# Side-chain replacements in a minibinder against a methyltransferase DNA-binding domain

A tryptophan in a loop, with tyrosines nearby, gave this binding site its aromatic character. It belonged to a bacterial protein annotated as containing the DNA-binding domain of a methylated-DNA-[protein]-cysteine S-methyltransferase. All structures and changes in binding described here came from computation, not experiment.

Target sequence: MKGTTYGERVVEIARAIPAGRVVTYGDICKAAGGAPMAAQGVSGILGRAYEKGITDIPWHRIVYANGKVWLSEAYAAERLRLYKKEGIALDSKNRIVNFEDIRGF

Starting binder sequence: MLEEFEEFLENFDEDEMDQANQMLPDLYRMAARATSSRERERLRRLIRRFQRAMREILARFRRR

Here is the predicted structure of the unmutated complex.
């Protein structure tokens, strides 16, 4: 605990999300020991870590509250392929099917 | 490609914070993959615009 920053904990927690599981940005924040409003900084922390060479962040396993997923033009195919590989399904509104069953670390 | 990000920012408000959080990592990934300094700087400016918009929404929560 002492000697690690919130940002470092966020990165390590995100990297450890198991295949076939998903979490929200708030879930990562809580696990890293952040106050609720600190959840808003999680995406930036992970993005900067990626920019600095941490390339094994499982982005597809991090989703919106209530399991909703946004599919960018650049990364939709990758996200959908990984979901198929891991047995994760989306409904017609881009929400994780059985979200609460597969939510967690 | 960048059009969807620009369009989102034009209409972005507090109800869309979750979507902004999903979009921001994609911008960082794109900036890391950029093959030119010009493209990389365009993406970094867009990242700063996202961060500012998100910060302004958080400031509204603090005022309440």
């Amino acid at each position: 605990m002492k000697g690690t920053t919130y940002g470092e904990r966020v990165v390590e927690i995100a990297r450890a999300i198991p295949a076939g599981r998903v979490v929200t940005y708030g879930d990562i924040c809580k696990a890293a020991g952040g106050a609720p409003m600190a959840a808003q900084g999680v995406s930036g922390i992970l993005g900067r870590a990626y920019e600095k060479g941490i390339t094994d962040i499982p982005w597809h396993r991090i989703v919106y509250a209530n399991g909703k997923v946004w599919l960018s033009e650049a990364y939709a195919a990758e996200r959908l392929r990984l979901y198929k590989k891991e047995g994760i399904a989306l409904d017609s509104k881009n929400r994780i099917v059985n979200f609460e069953d597969i939510r967690g670390f | 490609m960048l059009e969807e990000f620009e369009e989102f920012l034009e209409n972005f408000d507090e109800d869309e914070m979750d979507q902004a959080n999903q979009m921001l990592p994609d911008l960082y990934r794109m900036a890391a993959r950029a093959t030119s300094s010009r493209e990389r700087e365009r993406l970094r400016r867009l990242i700063r615009r996202f961060q500012r918009a998100m910060r302004e929404i958080l400031a509204r929560f603090r005022r309440r």

The 64-residue binder met the target mainly through its second helix, which ran past target Tyr64, Trp70 and Tyr75 on one side and Gln40, Ser43 and Tyr50 on another. Each variant was made from the baseline, the best design up to that point, and compared with it. Replacements always refer to binder residues.

## p.Asp26Ser

Binder Asp26 lay against target Trp70 and Tyr75 and hydrogen-bonded to target Ser72. The p.Asp26Ser variant was predicted to bind less avidly than the baseline and was dropped. It could not be placed reliably on the target. Serine can form hydrogen bonds, but it may have been too short to stand in for the carboxylate.

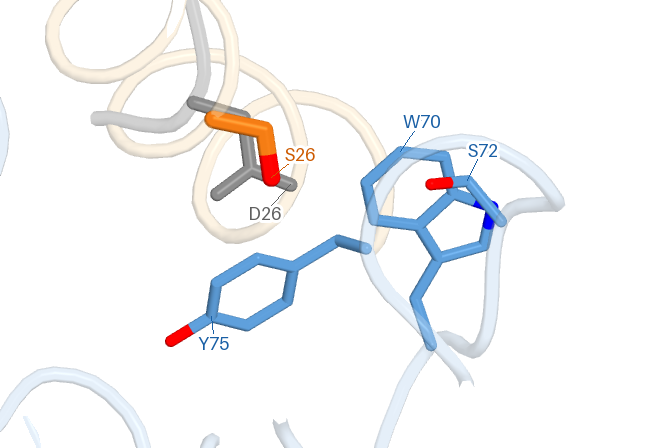
The p.Asp26Ser replacement near target Trp70, Ser72 and Tyr75, with the old side chain gray, the new one orange and target residues blue. These views use one predicted model apiece and draw its polar contacts as dashes; the text goes by what most predictions agree on, which may be fewer bonds.

## p.Gln22Phe

Binder Gln22 rested against target Tyr64. The replacement amounted to an upgrade in predicted binding and entered the baseline. Phe22 reached target Tyr25, Ile62, Val63, Tyr64 and Trp70, although binder Glu4 lost its contacts with target Trp70 and Glu73. The ring probably filled a hydrophobic recess that the polar amide had left largely unused.

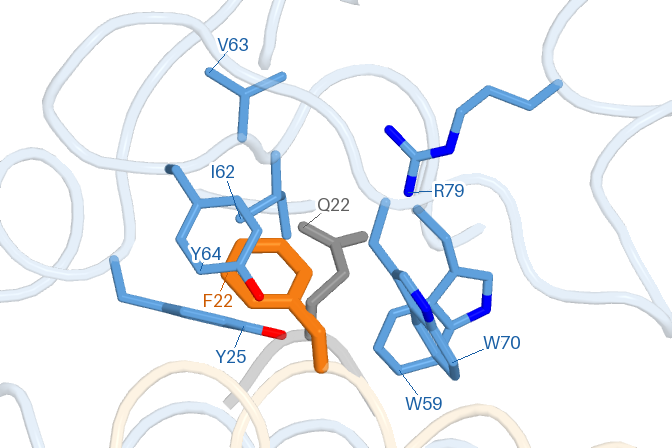
The p.Gln22Phe replacement among target Tyr25, Ile62, Val63, Tyr64 and Trp70.

## p.Asp18Tyr

Binder Asp18 also touched target Tyr64. Once p.Asp18Tyr was introduced, the design became a far weaker binder in the model, and the baseline stood. No dependable complex emerged. An aromatic neighbour on the target evidently did not guarantee that another ring would suit the position.

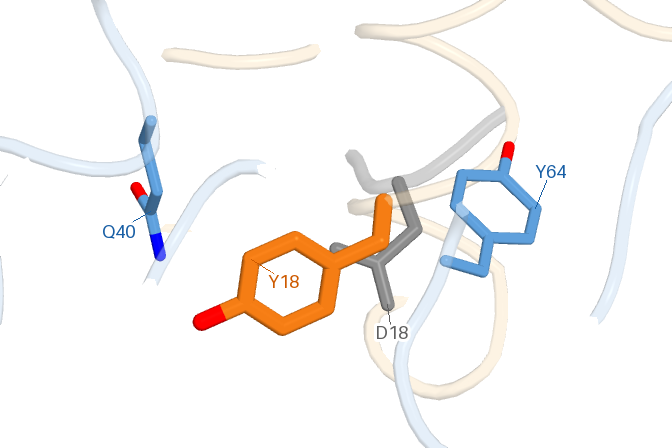
The p.Asp18Tyr replacement near target Gln40 and Tyr64.

## p.Asp18Ile

The next variant put isoleucine in place of the same aspartate beside target Tyr64. It was by far the weaker predicted binder and was discarded. Its position on the target was also uncertain. Tyrosine and isoleucine differ in shape, but both add hydrophobic bulk and remove a negative charge, which suggested a preference for an acidic side chain here.

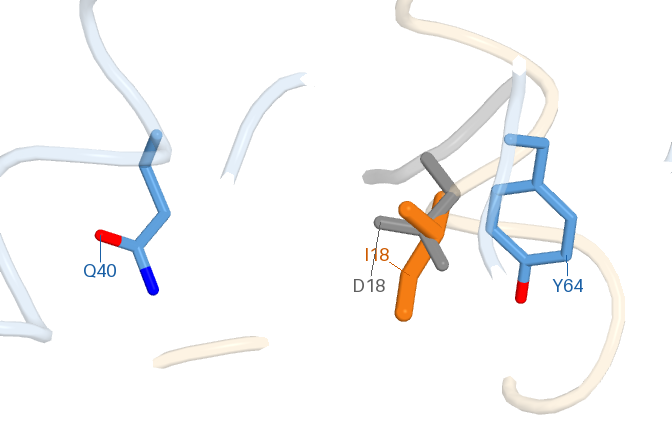
The p.Asp18Ile replacement near target Gln40 and Tyr64.

## p.Met1Ser + p.Asp18Glu + p.Asn21Met

Binder Met1 touched target Ala74, and binder Asp18 still met target Tyr64. Binder Asn21 lay against target Tyr25 and Ser43, hydrogen-bonding to Gln40 and Ser43 and, through a backbone bond, to Tyr25. This combination was computed to bind much more tightly and became the baseline.

Ser1 made a backbone hydrogen bond with target Glu73. Glu18 kept the Tyr64 contact and added a hydrogen bond to the backbone of target Ala65, plausibly because it carried the same charge on a longer arm. Met21 nestled against target Tyr25 and Gln40, with backbone hydrogen bonds to Tyr25 and Ser43. Elsewhere, binder Met17 now met target Gln40, and binder Asp26 hydrogen-bonded to target Trp70. The gain could not be assigned to any one replacement.

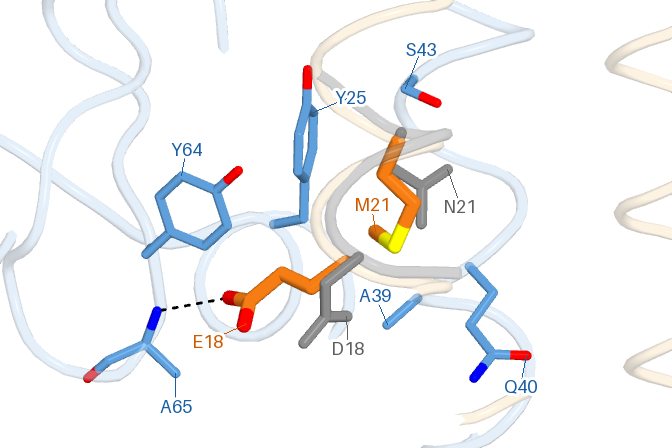
The p.Asn21Met and p.Asp18Glu replacements near target Tyr25, Gln40, Ser43, Tyr64 and Ala65.

## p.Asp26Ile

Binder Asp26 now hydrogen-bonded to target Trp70 and Ser72 while touching Tyr75. The isoleucine variant was expected to bind less avidly and was not kept. Ile26 lay against Trp70 and Tyr75 but offered no hydrogen bonds, and binder Met30 lost touch with Tyr75. Together with the serine result, this suggested that the position needed a polar group of sufficient reach, despite its aromatic surroundings.

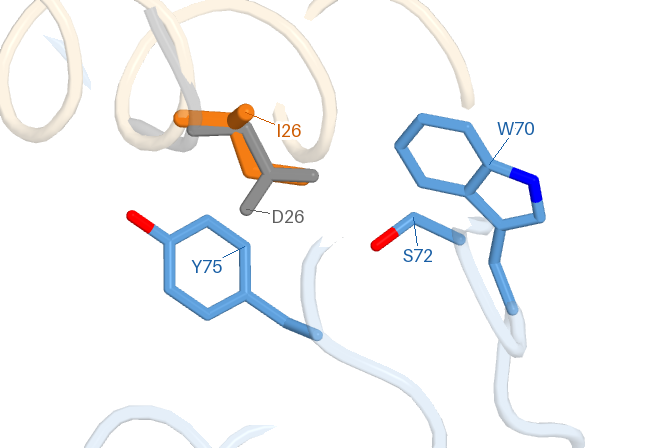
The p.Asp26Ile replacement beside target Trp70, Ser72 and Tyr75.

## p.Phe22Tyr + p.Pro25Ala + p.Asp26Leu

Binder Phe22 occupied the recess by target Ile62 and Trp70, binder Pro25 lay against target Ser43 and Trp59, and binder Asp26 bonded to target Trp70 and Ser72. The set was a severe downgrade to predicted binding and was rejected. No trustworthy binding arrangement was found. Leucine removed a carboxylate that had already proved hard to replace, but the added hydroxyl at position 22 or the lost proline could also have contributed.

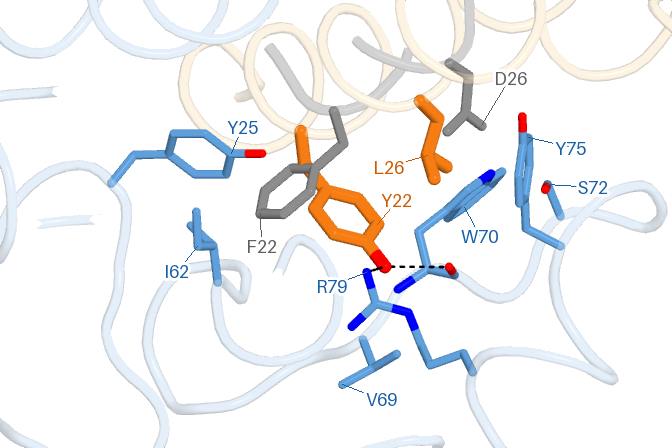
The p.Phe22Tyr and p.Asp26Leu replacements near target Tyr25, Ile62, Trp70, Ser72 and Tyr75.

## p.Tyr28Met

Binder Tyr28 covered target Gly47, Arg48 and Glu51. With methionine introduced, the design became a much weaker predicted binder, leaving the baseline unchanged. The variant lacked a reliable placement. Glycine leaves a flat patch on a helix, and a broad, rigid ring probably covered it better than a flexible chain could.

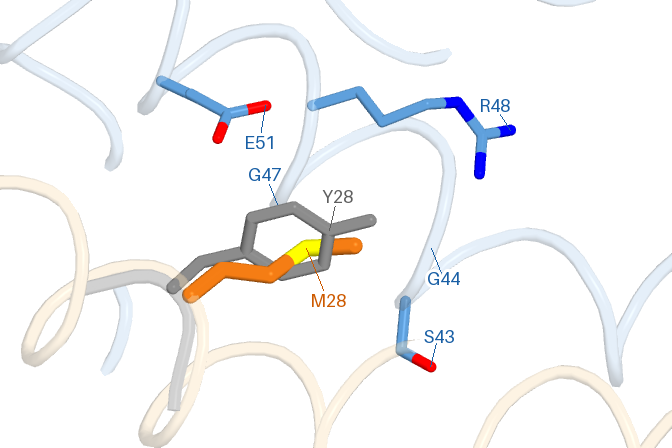
The p.Tyr28Met variant laid onto the earlier design's pose, near target Gly47, Arg48 and Glu51.

## p.Phe22His + p.Arg29Gln + p.Phe61Ile

Binder Phe22 filled its recess, while binder Arg29 stretched along target Tyr50, Trp59 and Tyr75 and formed a salt bridge with target Glu78. Binder Phe61 had no stable contact with the target. Compared with the baseline, this variant was the weaker binder in the model and was set aside.

His22 kept the same neighbours as phenylalanine, Gln29 kept the aromatic contacts without the salt bridge, and Ile61 reached target Met37. The missing charge pair or the more polar ring in the recess could have explained the decline, but their effects were not separated.

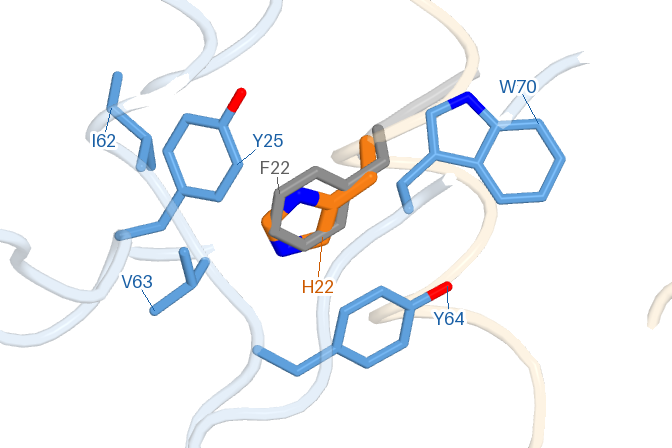
The p.Phe22His replacement among target Tyr25, Ile62, Val63, Tyr64 and Trp70.

## p.Arg29Ile

Here binder Arg29, with its aromatic neighbours and its salt bridge to target Glu78, was replaced alone. The variant was computed to bind far more loosely and was dropped. Ile29 still touched target Tyr50, Trp59 and Tyr75, but the salt bridge disappeared, as did the bond between binder Ser1 and target Glu73. Lost charge was probably only part of the cost, since the variant containing Gln29 had suffered less. A short, β-branched side chain may also have fitted poorly.

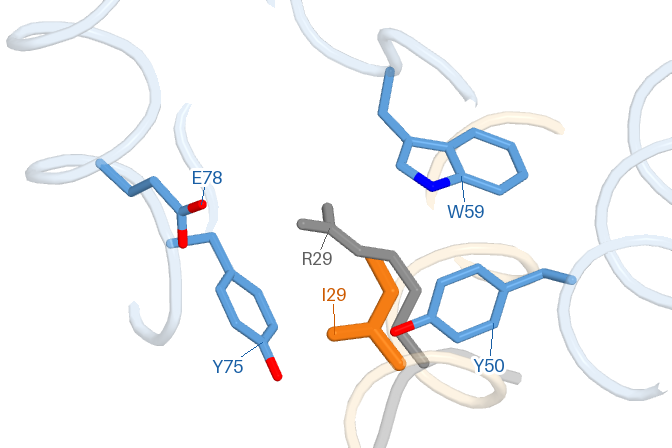
The p.Arg29Ile replacement beside target Tyr50, Trp59, Tyr75 and Glu78.

## p.Phe22Met + p.Arg29Tyr + p.Met54Ile

This variant altered binder Phe22 in the recess, binder Arg29 at the salt bridge, and binder Met54, which only grazed target Gln40 and Ser43. It was predicted to bind much less avidly and was not retained.

The binder shifted on the target. Met22 touched target Tyr64, Lys68 and Trp70 but no longer Tyr25, Ile62 or Val63. Tyr29 met target Trp59, Tyr75 and Leu82, giving up Tyr50 and Glu78, and Ile54 made no lasting contact. Binder Glu4 gained contacts with target Ser72 and Glu73, while binder Ser1, Met17 and Glu18 each lost an interaction. Disturbing the recess and the salt bridge together may have unseated the helix.

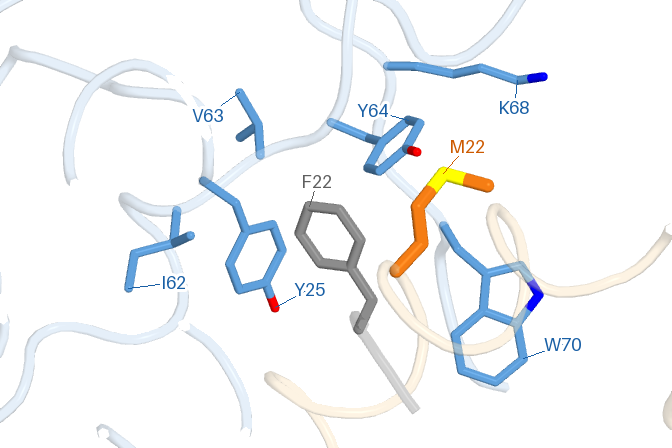
The p.Phe22Met replacement near target Tyr25, Ile62, Val63, Tyr64, Lys68 and Trp70.

## p.Gln51Glu

Binder Gln51, in the third helix, only brushed target Arg48. The replacement was an upgrade to modelled binding and joined the baseline. Binder Glu51 formed a salt bridge with that arginine. Because glutamate and glutamine are nearly the same size, the new charge was the likely source of the gain.

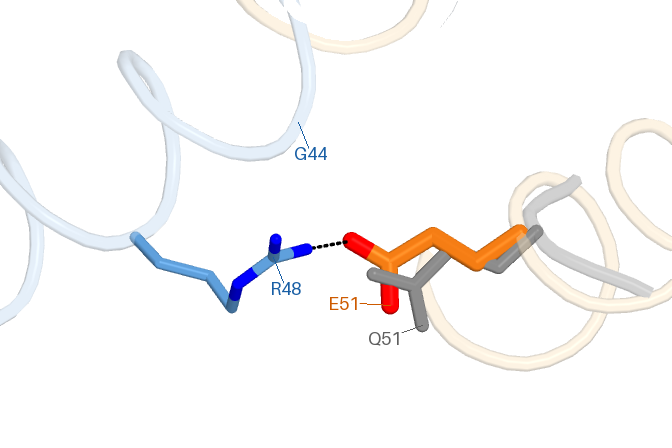
The p.Gln51Glu replacement near target Gly44 and Arg48.

## p.Gln19Leu + p.Met54Ile + p.Arg60Glu

Binder Gln19 rested against target Trp70, binder Met54 skimmed target Gln40 and Ser43, and binder Arg60 had no consistent target partner. Once these replacements were introduced, predicted binding became far weaker, and the baseline was kept. Leu19 still met Trp70, Ile54 grazed Gln40, and Glu60 remained without a partner, while binder Met21 lost its backbone hydrogen bond to target Tyr25. These small changes did not readily explain so large a loss.

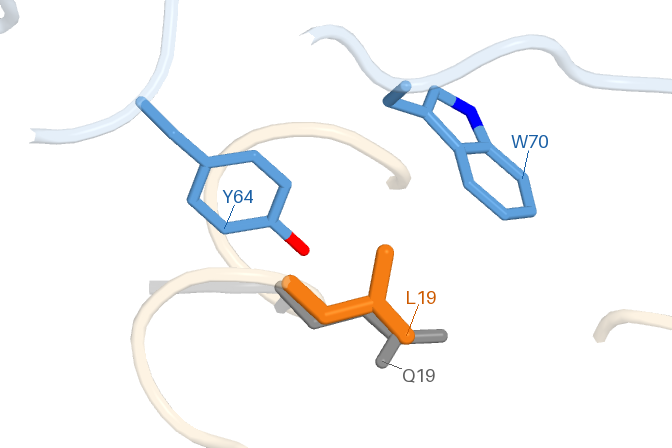
The p.Gln19Leu replacement near target Tyr64 and Trp70.

## p.Leu58Ala

Binder Leu58 leaned on target Gln40 from the third helix. The alanine variant was neither stronger nor weaker in predicted binding, so leucine stayed. Ala58 made only glancing contact with Gln40, suggesting that this peripheral packing had contributed little.

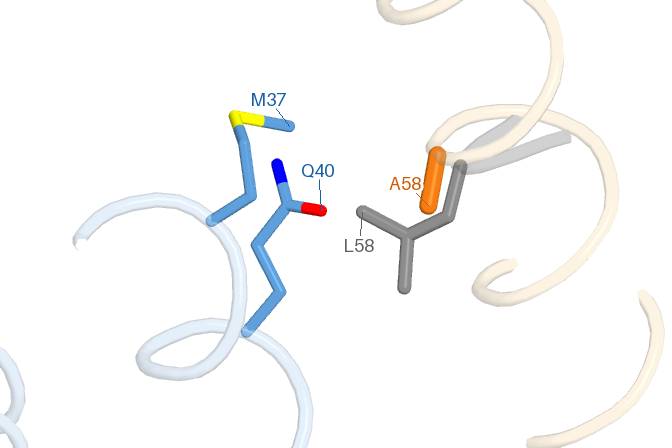
The p.Leu58Ala replacement near target Met37 and Gln40.

## p.Met17Leu

Binder Met17 also lay against target Gln40. The leucine variant was computed to bind far more loosely and was discarded. It could not be positioned with confidence. Leucine is similarly hydrophobic but branched and less adaptable, which may have mattered, although the contact with Gln40 hardly accounted for the size of the effect.

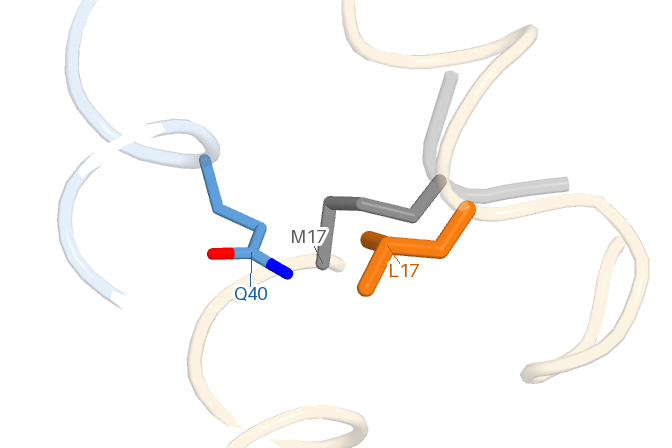
The p.Met17Leu replacement near target Gln40.

## p.Arg29Gly

This replacement removed the side chain of binder Arg29, which spanned target Tyr50, Trp59 and Tyr75 to reach Glu78. The variant was expected to bind much less avidly and was rejected. No credible complex was obtained. Glycine could supply neither the packing nor the charge, and it may also have loosened the helix.

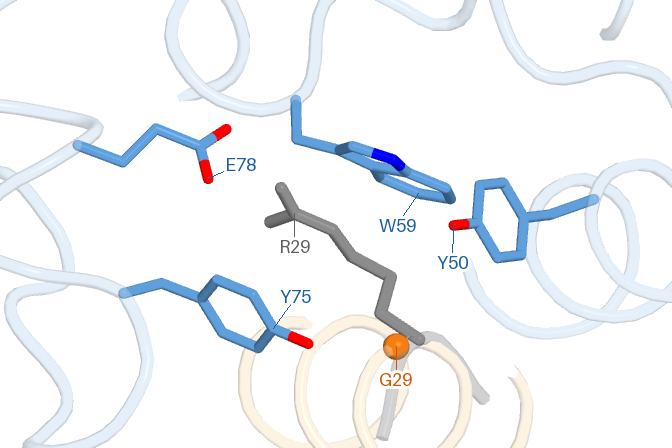
The p.Arg29Gly variant laid onto the earlier design's pose, near target Tyr50, Trp59, Tyr75 and Glu78.

## p.Arg44Gln

Binder Arg44 had formed a salt bridge with target Glu51 in the starting design but by now scarcely reached it. The replacement was neutral for predicted binding and was not adopted. Gln44 was similarly marginal, so the charge apparently added little in this baseline.

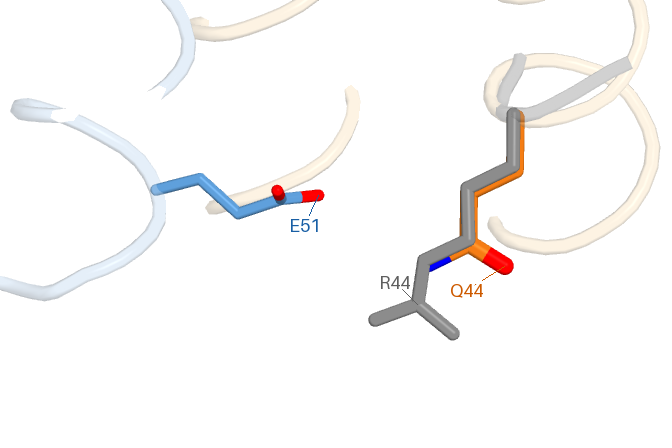
The p.Arg44Gln replacement near target Glu51.

## p.Glu41Arg

Binder Glu41 made no regular contact with the target. With its charge reversed, the design was neither a tighter nor a weaker binder in the model, and the baseline stood. Arg41 also stayed clear of the target, which probably explained the tolerance.

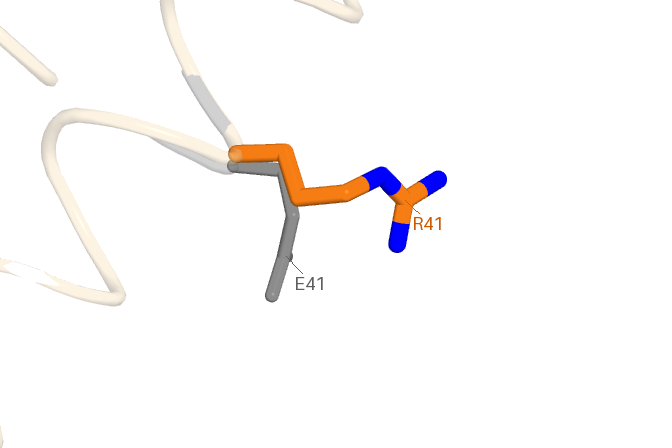
The p.Glu41Arg replacement, with no target residue close enough to be drawn.

## p.Arg44Lys

This variant put lysine in place of binder Arg44, at the fringe of target Glu51. Its predicted binding was about equal to that of the baseline, so arginine remained. Lys44 held no steady contact with the target. As with glutamine, there seemed to have been little interaction to lose.

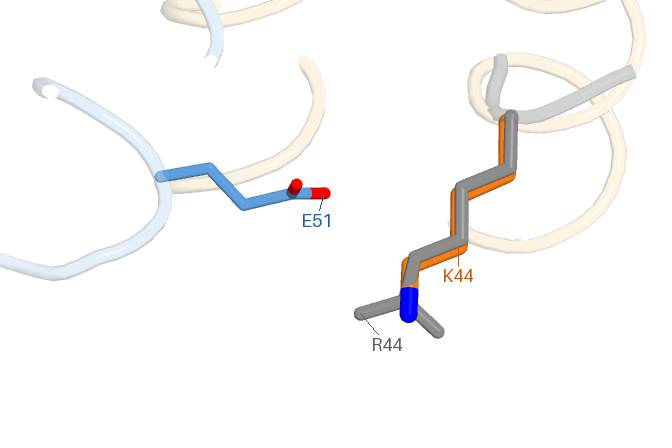
The p.Arg44Lys replacement near target Glu51.

## The final design

The best design carried p.Met1Ser + p.Asp18Glu + p.Asn21Met + p.Gln22Phe + p.Gln51Glu. It was predicted to bind far better than the starting design, with a confidently modelled interface.

Final binder sequence: SLEEFEEFLENFDEDEMEQAMFMLPDLYRMAARATSSRERERLRRLIRRFERAMREILARFRRR

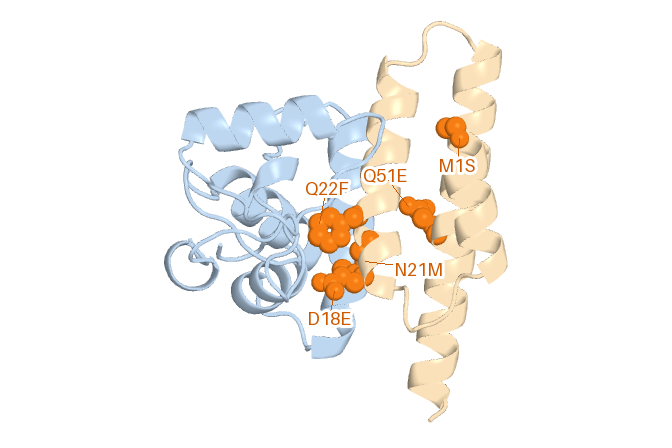
The whole final complex, with the target pale blue, the binder pale orange and the side chains that differ from the start shown as orange spheres.

## What the predictions favored

The predictions favored an interface carried by the binder's second helix. Position 22 suited a nonpolar ring, phenylalanine, in the recess formed by target Tyr25, Ile62, Val63, Tyr64 and Trp70. Position 26 favored aspartate, bonded to target Trp70 and Ser72. Position 28 favored tyrosine over target Gly47, and position 29 favored arginine, long enough to lie along aromatic rings and pair with target Glu78. Methionine was preferred to leucine at position 17, and an acidic residue to tyrosine or isoleucine at 18. Glu18, Met21 and Ser1 were supported only as a group.

On the third helix, glutamate at binder position 51 usefully complemented target Arg48, whereas positions 41, 44 and 58 tolerated the replacements tried. The changes to avoid were those that traded the charged residues at 18, 26 or 29 for hydrophobic ones, shortened those at 26 or 29, or removed the ring at 28. Although the site was rich in aromatic residues, the predictions favored hydrophobic bulk where it filled a recess and charged side chains where the target offered a polar partner.